The binder, a nanobody, covers a largely helical surface on a DivIVA domain-containing protein from Herbiconiux. A helix carrying both acidic and small nonpolar side chains runs through the site, beside a shorter helix and a loop. Every structure here is computed, and every gain, loss or lack of change is an estimate rather than a measurement.

Target sequence: MKSQDVQEKTFVGTKWREGYEIDQVDSLLARVQQTLVAYEEGRAASGGIVTADEVVRSRFDQTKFRAGYDQDQVDDFLDEVAVALREREAR

Starting nanobody: QVQLQESGGGLVQAGGSLRLSCVASGRTEDIAAMVWFRQAPGKERKFVAAIVRTFEAYAESVKGRFTISRDNAKNTVHLQMNSLKPEDTAVYYCHSHRHSYEDDYWGKGTQVTVSS

In silico complex, binder last:
Amino acid sequence: MKSQDVQEKTFVGTKWREGYEIDQVDSLLARVQQTLVAYEEGRAASGGIVTADEVVRSRFDQTKFRAGYDQDQVDDFLDEVAVALREREAR
Amino acid sequence: QVQLQESGGGLVQAGGSLRLSCVASGRTEDIAAMVWFRQAPGKERKFVAAIVRTFEAYAESVKGRFTISRDNAKNTVHLQMNSLKPEDTAVYYCHSHRHSYEDDYWGKGTQVTVSS
């Protein structure tokens, strides 16, 4: 997984069913992208901004009757992000 | 709500092979990633390998020697360990998670001992 994959990732929007709060998801993904950039630029010795464990434990407010991200798509992506970060952390 | 049970550990000579298994039971629909960790005596627990759907990841120290695989029909993950070295001696733990689920799950571990 590259930092560009995170930057380009999109999720289906929700309105009439439960979703995740968009700003909260975007904030975490911005930190993930910055962390992957640091690894790609060889700054791994100073560590990333976010860890695999932090991604696994992250939680978002649910949305209802307003715009949100599809929960399964976000969860599926973050499970992959966590595994990718574990690999980077274990170099 | 998920129980993980490792098996397949033991004593093996350097250069040998072992195959670890982790069987999941209970609410297995709550599992997305399956992860192997290991802990050598007096050391921190370290990542070994993981699988989520078809994406596989490996620690640099095991690339080319270890292979993770998943049998969804049996809720089982395997770790094939080839070209074993004394440095691979550790307790191997199975771990699982799904984002949004409050609990992540750990097995009790299986001992792998590689003799010179």
């Amino acid at each position: 997984m590259k930092s560009q994959d995170v930057q380009e990732k999109t999720f289906v929007g929700t309105k009439w069913r439960e979703g995740y709060e968009i700003d909260q998801v975007d904030s975490l993904l911005a930190r993930v992208q910055q962390t992957l950039v640091a690894y790609e630029e060889g700054r791994a010795a100073s560590g990333g901004i976010v860890t695999a464990d932090e991604v696994v434990r992250s939680r978002f407010d649910q949305t209802k009757f307003r715009a949100g991200y599809d929960q399964d798509q976000v969860d599926d992506f973050l499970d992959e992000v966590a595994v990718a970060l574990r690999e980077r952390e274990a170099r | 709500q998920v129980q993980l049970q490792e098996s397949g550990g033991g004593l093996v000579q350097a250069g040998g092979s072992l195959r670890l298994s982790c069987v999941a039971s209970g609410r297995t629909e709550d599992i997305a990633a399956m992860v192997w960790f290991r802990q050598a005596p007096g050391k921190e627990r370290k990542f070994v390998a993981a699988i989520v759907r078809t994406f596989e990841a490996y620690a640099e120290s095991v690339k080319g020697r270890f292979t993770i695989s998943r049998d969804n029909a049996k809720n089982t993950v395997h770790l094939q360990m080839n070209s074993l070295k004394p440095e691979d001696t550790a307790v191997y733990y199975c771990h699982s998670h799904r984002h949004s689920y409050e609990d992540d799950y750990w097995g009790k571990g299986t001992q792998v001992t590689v003799s010179s």

Numbering is sequential along each chain, with no antibody scheme. All swaps are in the binder, and each mutant is compared with the working design, the best one so far.

## Mutant 1

What happens when p.Phe55Glu and p.Tyr58Lys in CDR2 join p.His97Glu in CDR3?

Result: The mutant is expected to be a much weaker binder. In the working design, Phe55 rests on target Val83 and Ala84, the Tyr58 backbone hydrogen-bonds to target Glu87, and His97 touches target Val56. The mutant has no reliable pose, but placing acids against nonpolar spots on an acidic surface is a plausible cause.

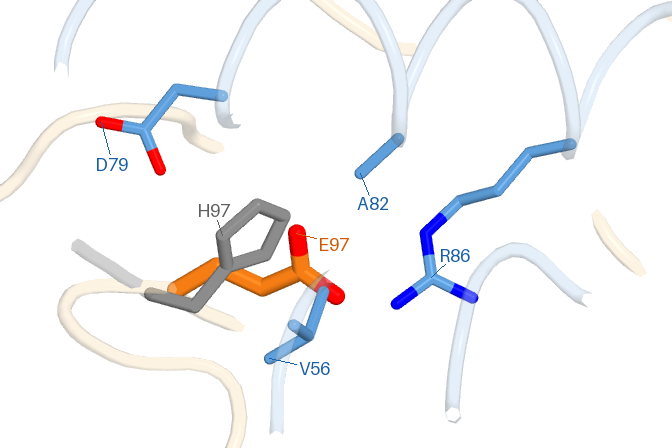
The p.His97Glu swap, overlaid on the earlier pose near target Val56, Asp79, Ala82 and Arg86, with the old side chain gray, the new one orange and target residues blue. Dashes in these pictures mark polar contacts in a single prediction; the discussion ignores those that don't recur across predictions.

## Mutant 2

How does CDR3 take to p.Ser100Leu and p.Tyr101Ile?

Result: The modelled interaction gets weaker. Leu100 trades serine's hydrogen bond to target Asp75 for packing on target Arg59, and Ile101 loses the backbone bond to that arginine. Binder Arg98 also lets go of target Asp72. New salt bridges form further along the loop, so the branched side chains may be shifting it unfavorably.

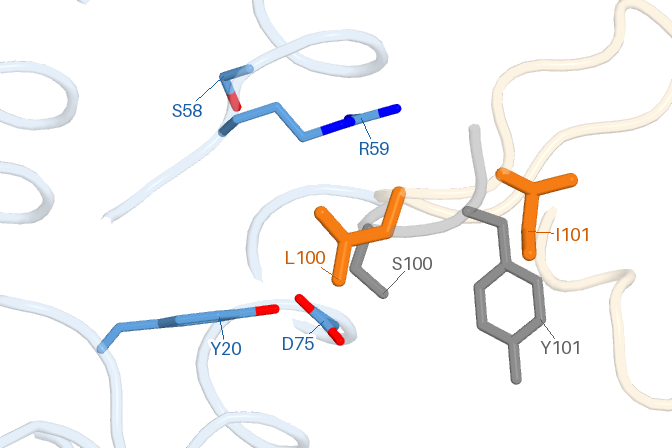
The p.Ser100Leu and p.Tyr101Ile swaps near target Tyr20, Ser58, Arg59 and Asp75.

## Mutant 3

What follows from p.Ala50Pro, p.Arg53Ile and p.Arg98Ile?

Result: The combination is expected to hurt badly, and no convincing pose emerges. Before the swaps, Ala50 touches target Val83, Arg53 pairs with target Asp76 and Glu80, and Arg98 with target Asp72, Asp76 and Asp79. Isoleucine cannot make those salt bridges, and proline may distort the CDR2 strand.

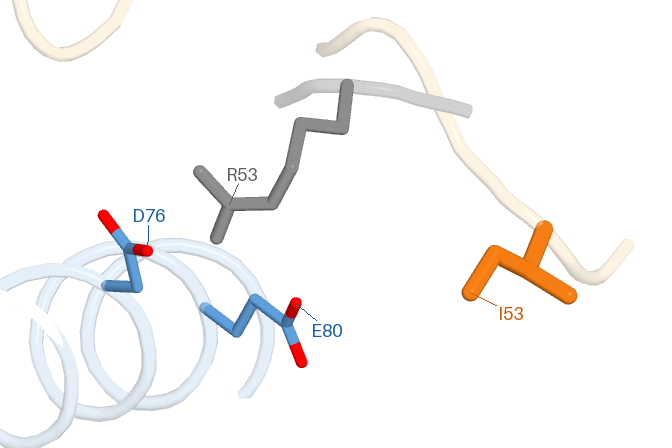
The p.Arg53Ile swap, overlaid on the earlier pose near target Asp76 and Glu80.

## Mutant 4

Where do p.Tyr58Glu, p.Ala59Val and p.Ser100Ala leave us?

Result: We expect a weaker binder. Val59 gains packing on target Ala90, but Glu58 loses the backbone bond to target Glu87, and Ala100 cannot hydrogen-bond to target Asp75 as serine does. Binder Lys63 also loses its salt bridge to Glu87, so repulsion between the glutamates may contribute.

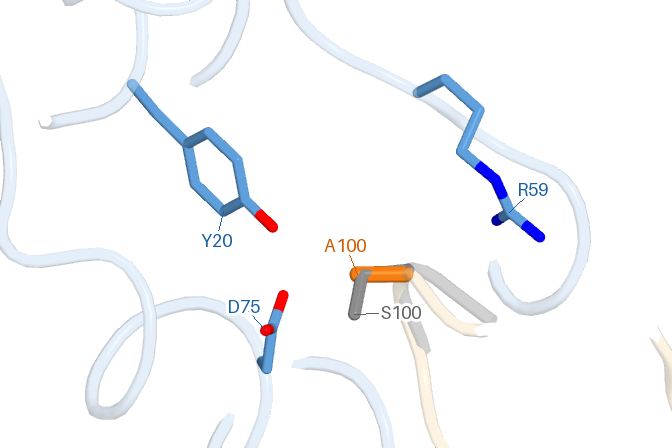
The p.Ser100Ala swap near target Tyr20, Arg59 and Asp75.

## Mutant 5

What do p.Arg53Ser and p.Tyr101Phe do?

Result: The modelled interaction is about unchanged. Ser53 gives up the salt bridges to target Asp76 and Glu80, while Phe101 keeps the backbone bond to target Arg59. Those bridges seem dispensable, perhaps because water competes well for exposed charges.

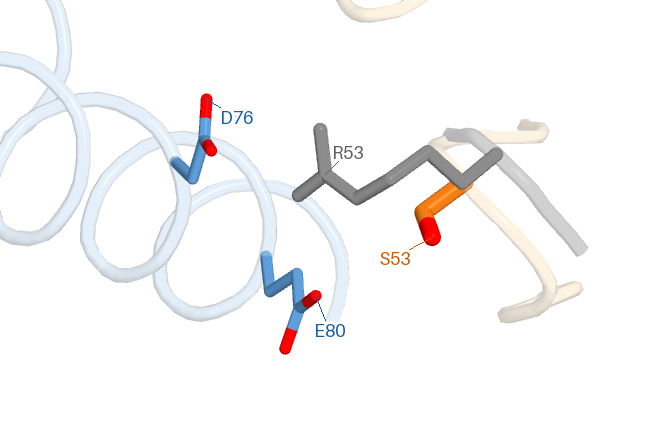
The p.Arg53Ser swap near target Asp76 and Glu80.

## Mutant 6

And p.Val35Ile in CDR1, together with p.Phe55Leu?

Result: These swaps are expected neither to help nor to hurt. Ile35, like valine, only grazes target Arg86. Leu55 stays on target Val83 and exchanges Ala84 for Glu80, suggesting that nonpolar cover here need not be aromatic.

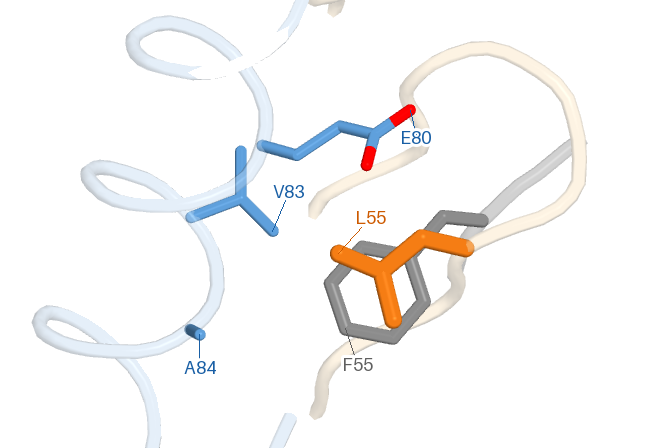
The p.Phe55Leu swap near target Glu80, Val83 and Ala84.

## Mutant 7

How does the binder respond to p.Ala32His, p.Ala50Phe and p.Ala57Glu?

Result: The modelled interaction gets far weaker, with no dependable pose. The alanines sit against target Asp79, Val83 and Glu87, respectively. Rings may crowd the first two sites, and Glu57 would face a like charge, though we cannot separate these effects.

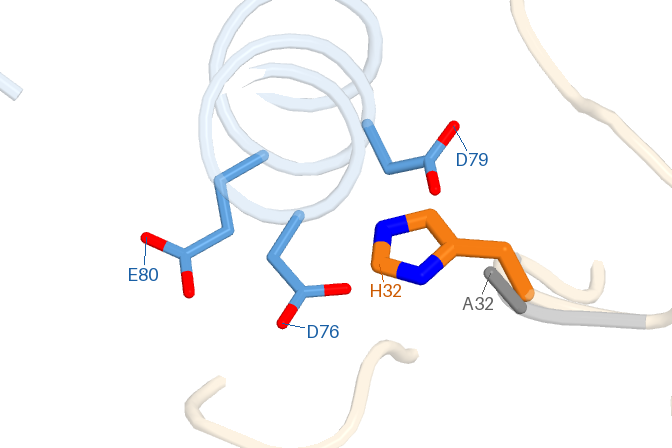
The p.Ala32His swap, overlaid on the earlier pose near target Asp76, Asp79 and Glu80.

## Mutant 8

What comes of pairing p.Arg53Gly with p.Phe55Tyr?

Result: The mutant is expected to bind about equally well. Gly53 has no lasting contact with the target, and Tyr55 covers target Val83 and Ala84 just as phenylalanine does. Again, the salt bridges of Arg53 appear optional.

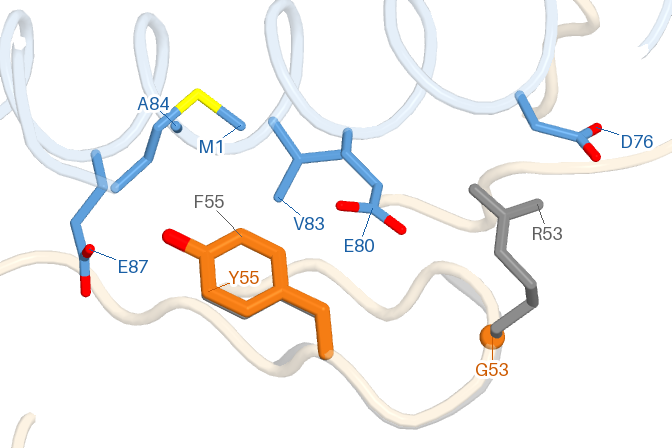
The p.Phe55Tyr and p.Arg53Gly swaps near target Glu80, Val83, Ala84 and Glu87.

## Mutant 9

What if p.Arg53Gly comes with p.His97Phe instead?

Result: This pair is expected to hurt. Phe97 keeps target Val56 and adds Ala82, but neighboring binder Arg98 loses target Asp72 and Asp75. Gly53 again makes no lasting contact, which mutant 8 tolerates, so suspicion falls on Phe97. Its larger, nonpolar ring may displace the loop.

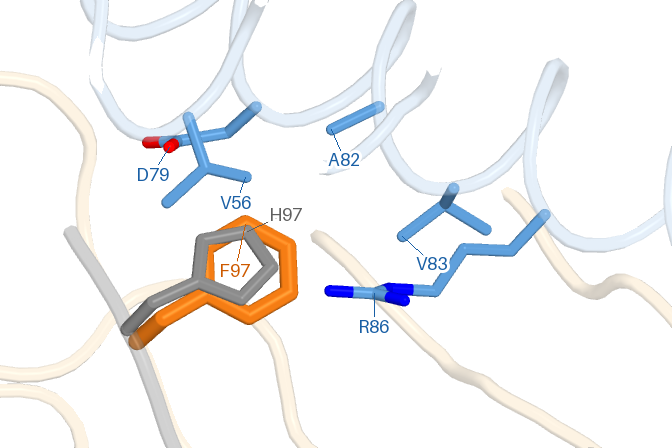
The p.His97Phe swap near target Val56, Asp79, Ala82, Val83 and Arg86.

## Mutant 10

What should we expect from p.Ser100Gly and p.Tyr101Arg?

Result: The modelled interaction gets stronger, and this mutant becomes the working design. Gly100 loses the hydrogen bond to target Asp75, and Arg101 simply keeps the backbone bond to target Arg59, so the contacts do not explain the gain. Glycine may ease the turn, or added positive charge may suit the acidic surface.

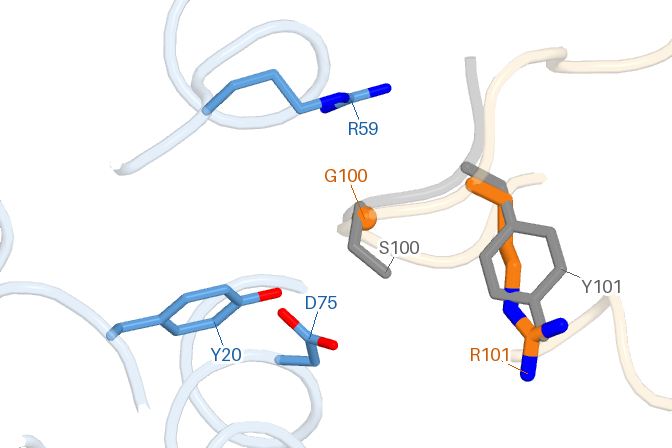
The p.Ser100Gly and p.Tyr101Arg swaps near target Tyr20, Arg59 and Asp75.

## Mutant 11

How do p.His99Ser, p.Gly100Arg and p.Arg101Thr play out?

Result: A much weaker binder is expected. His99 fits against target Phe60 and Leu78 and hydrogen-bonds to Ser58 and Asp75. Ser99 gives these up, although it bonds to target Arg59 and Asp79. Arg100 gains salt bridges to target Asp72 and Asp75, and Thr101 keeps its backbone bond. The new polar contacts probably cannot replace the histidine's snug fit.

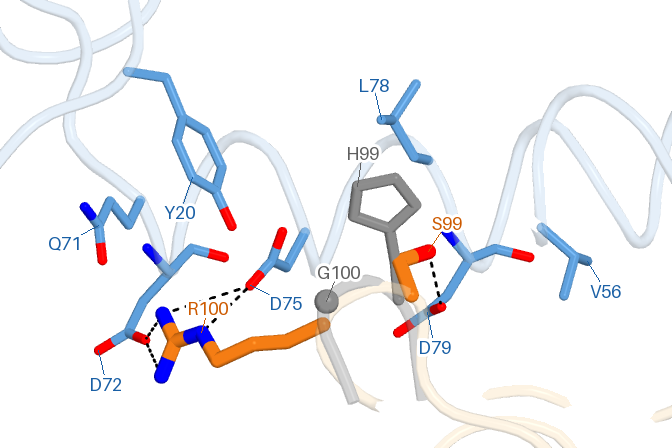
The p.His99Ser and p.Gly100Arg swaps near target Val56, Asp72, Asp75, Leu78 and Asp79.

## Mutant 12

What is the effect of p.Ala50Tyr, p.Ala57Gln and p.Glu102Lys?

Result: They are expected to hurt severely, and the mutant cannot be placed with confidence. In the working design, Ala50 meets target Val83, Ala57 meets Glu87, and Glu102 brushes Arg59. As in mutant 7, a ring at 50 may not fit, and Lys102 would bring like charges together.

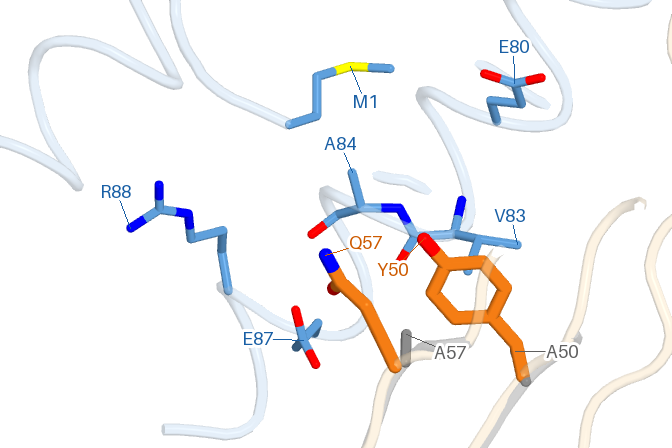
The p.Ala50Tyr and p.Ala57Gln swaps, overlaid on the earlier pose near target Val83, Ala84 and Glu87.

## Mutant 13

What about p.Ala57Pro with p.Arg98Asp?

Result: The modelled interaction gets much weaker. Asp98 forfeits the salt bridges to target Asp72, Asp76 and Asp79 and probably repels the last of these. Pro57 shifts from target Glu87 to Val83, while binder Tyr58 and Lys63 lose their bonds to Glu87. Either swap could be responsible.

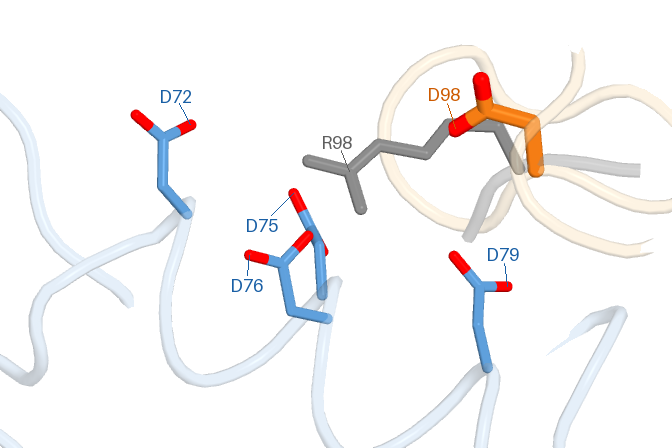
The p.Arg98Asp swap near target Asp72, Asp75, Asp76 and Asp79.

## Mutant 14

How do p.His95Tyr and p.Arg101Asp fare?

Result: Little change in binding is expected. Tyr95, like histidine, only skims target Arg86, and Asp101 retains the backbone bond to target Arg59. Tolerance of this charge reversal suggests that the side chain at 101 matters little, which points tentatively to Gly100 for the gain in mutant 10.

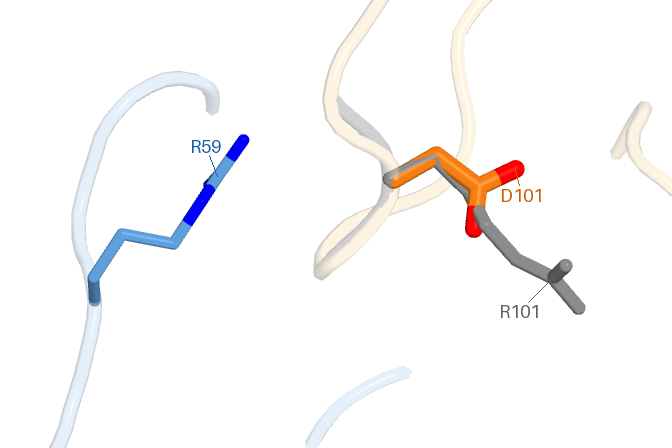
The p.Arg101Asp swap beside target Arg59.

## Mutant 15

What does CDR3 make of p.Arg98Pro, p.His99Arg and p.Arg101Phe?

Result: The mutant is expected to be a far weaker binder, and its pose is uncertain. Proline removes the charge facing the target's aspartates, and arginine may fit poorly where His99 meets target Phe60 and Leu78. Phe101 is a less likely cause, since it preserves the backbone bond to target Arg59 in mutant 5.

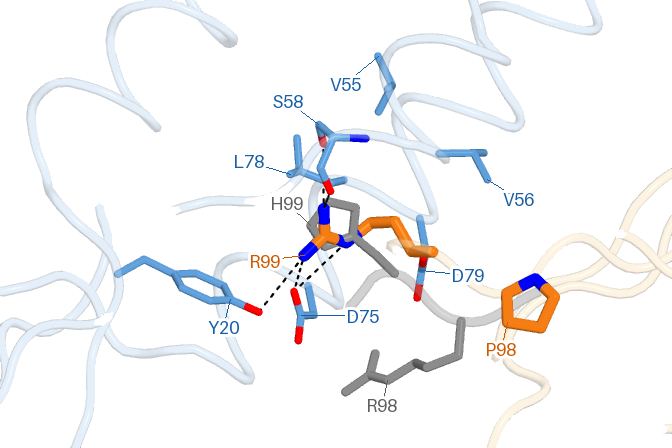
The p.His99Arg and p.Arg98Pro swaps, overlaid on the earlier pose near target Ser58, Asp75, Leu78 and Asp79.

## Mutant 16

What happens in CDR2 with p.Glu56Ile, p.Ala57Leu and p.Tyr58Lys?

Result: These swaps are expected to help, and the working design takes them on. Where alanine touches only target Glu87, Leu57 also reaches Val83 and Ala84. Ile56 and Lys58 make no lasting contact, and the backbone bond from 58 to Glu87 disappears. In the binder framework, Phe37 gains target Ala90 and Lys46 gains Arg91. Broader nonpolar packing and less negative charge may both contribute.

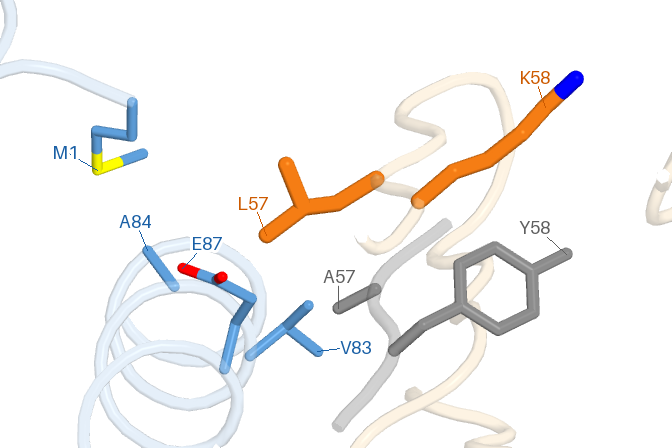
The p.Ala57Leu and p.Tyr58Lys swaps near target Met1, Val83, Ala84 and Glu87.

## What the target wants

The best design is mutant 16, which carries p.Glu56Ile, p.Ala57Leu, p.Tyr58Lys, p.Ser100Gly and p.Tyr101Arg. It has a confidently modelled interface and is expected to be a much stronger binder than the starting nanobody.

Final nanobody: QVQLQESGGGLVQAGGSLRLSCVASGRTEDIAAMVWFRQAPGKERKFVAAIVRTFILKAESVKGRFTISRDNAKNTVHLQMNSLKPEDTAVYYCHSHRHGREDDYWGKGTQVTVSS

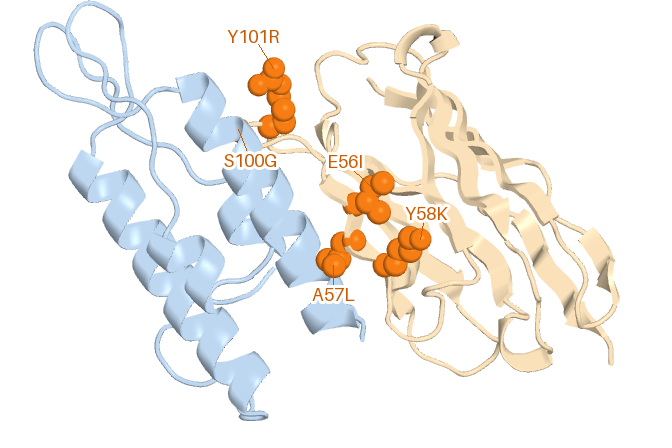
The whole final complex, with the target pale blue, the binder pale orange and side chains that differ from the start as orange spheres.

The predictions favor nonpolar cover for the target helix around Val83: a small residue at binder position 50, leucine at 57, and phenylalanine, tyrosine or leucine at 55. Framework Phe37 and Phe47 extend that cover to target Arg86 and Ala90.

In CDR3 they favor histidines, which can both pack and hydrogen-bond: His97 against target Val56, Asp79 and Arg86, and His99 among Ser58, Phe60, Asp75 and Leu78. Glycine suits position 100, where its backbone bonds to target Val56 and Arg59. Positions 53 and 101 accept varied side chains. Arg98 looks worth keeping, since every mutant replacing it fares far worse, although its salt bridges do not persist in the final model.

The predictions argue against rings at 50, bulk at 100, prolines at 50, 57 or 98, and new acids facing the acidic helix. Since every mutant combines swaps, each of these preferences remains an inference.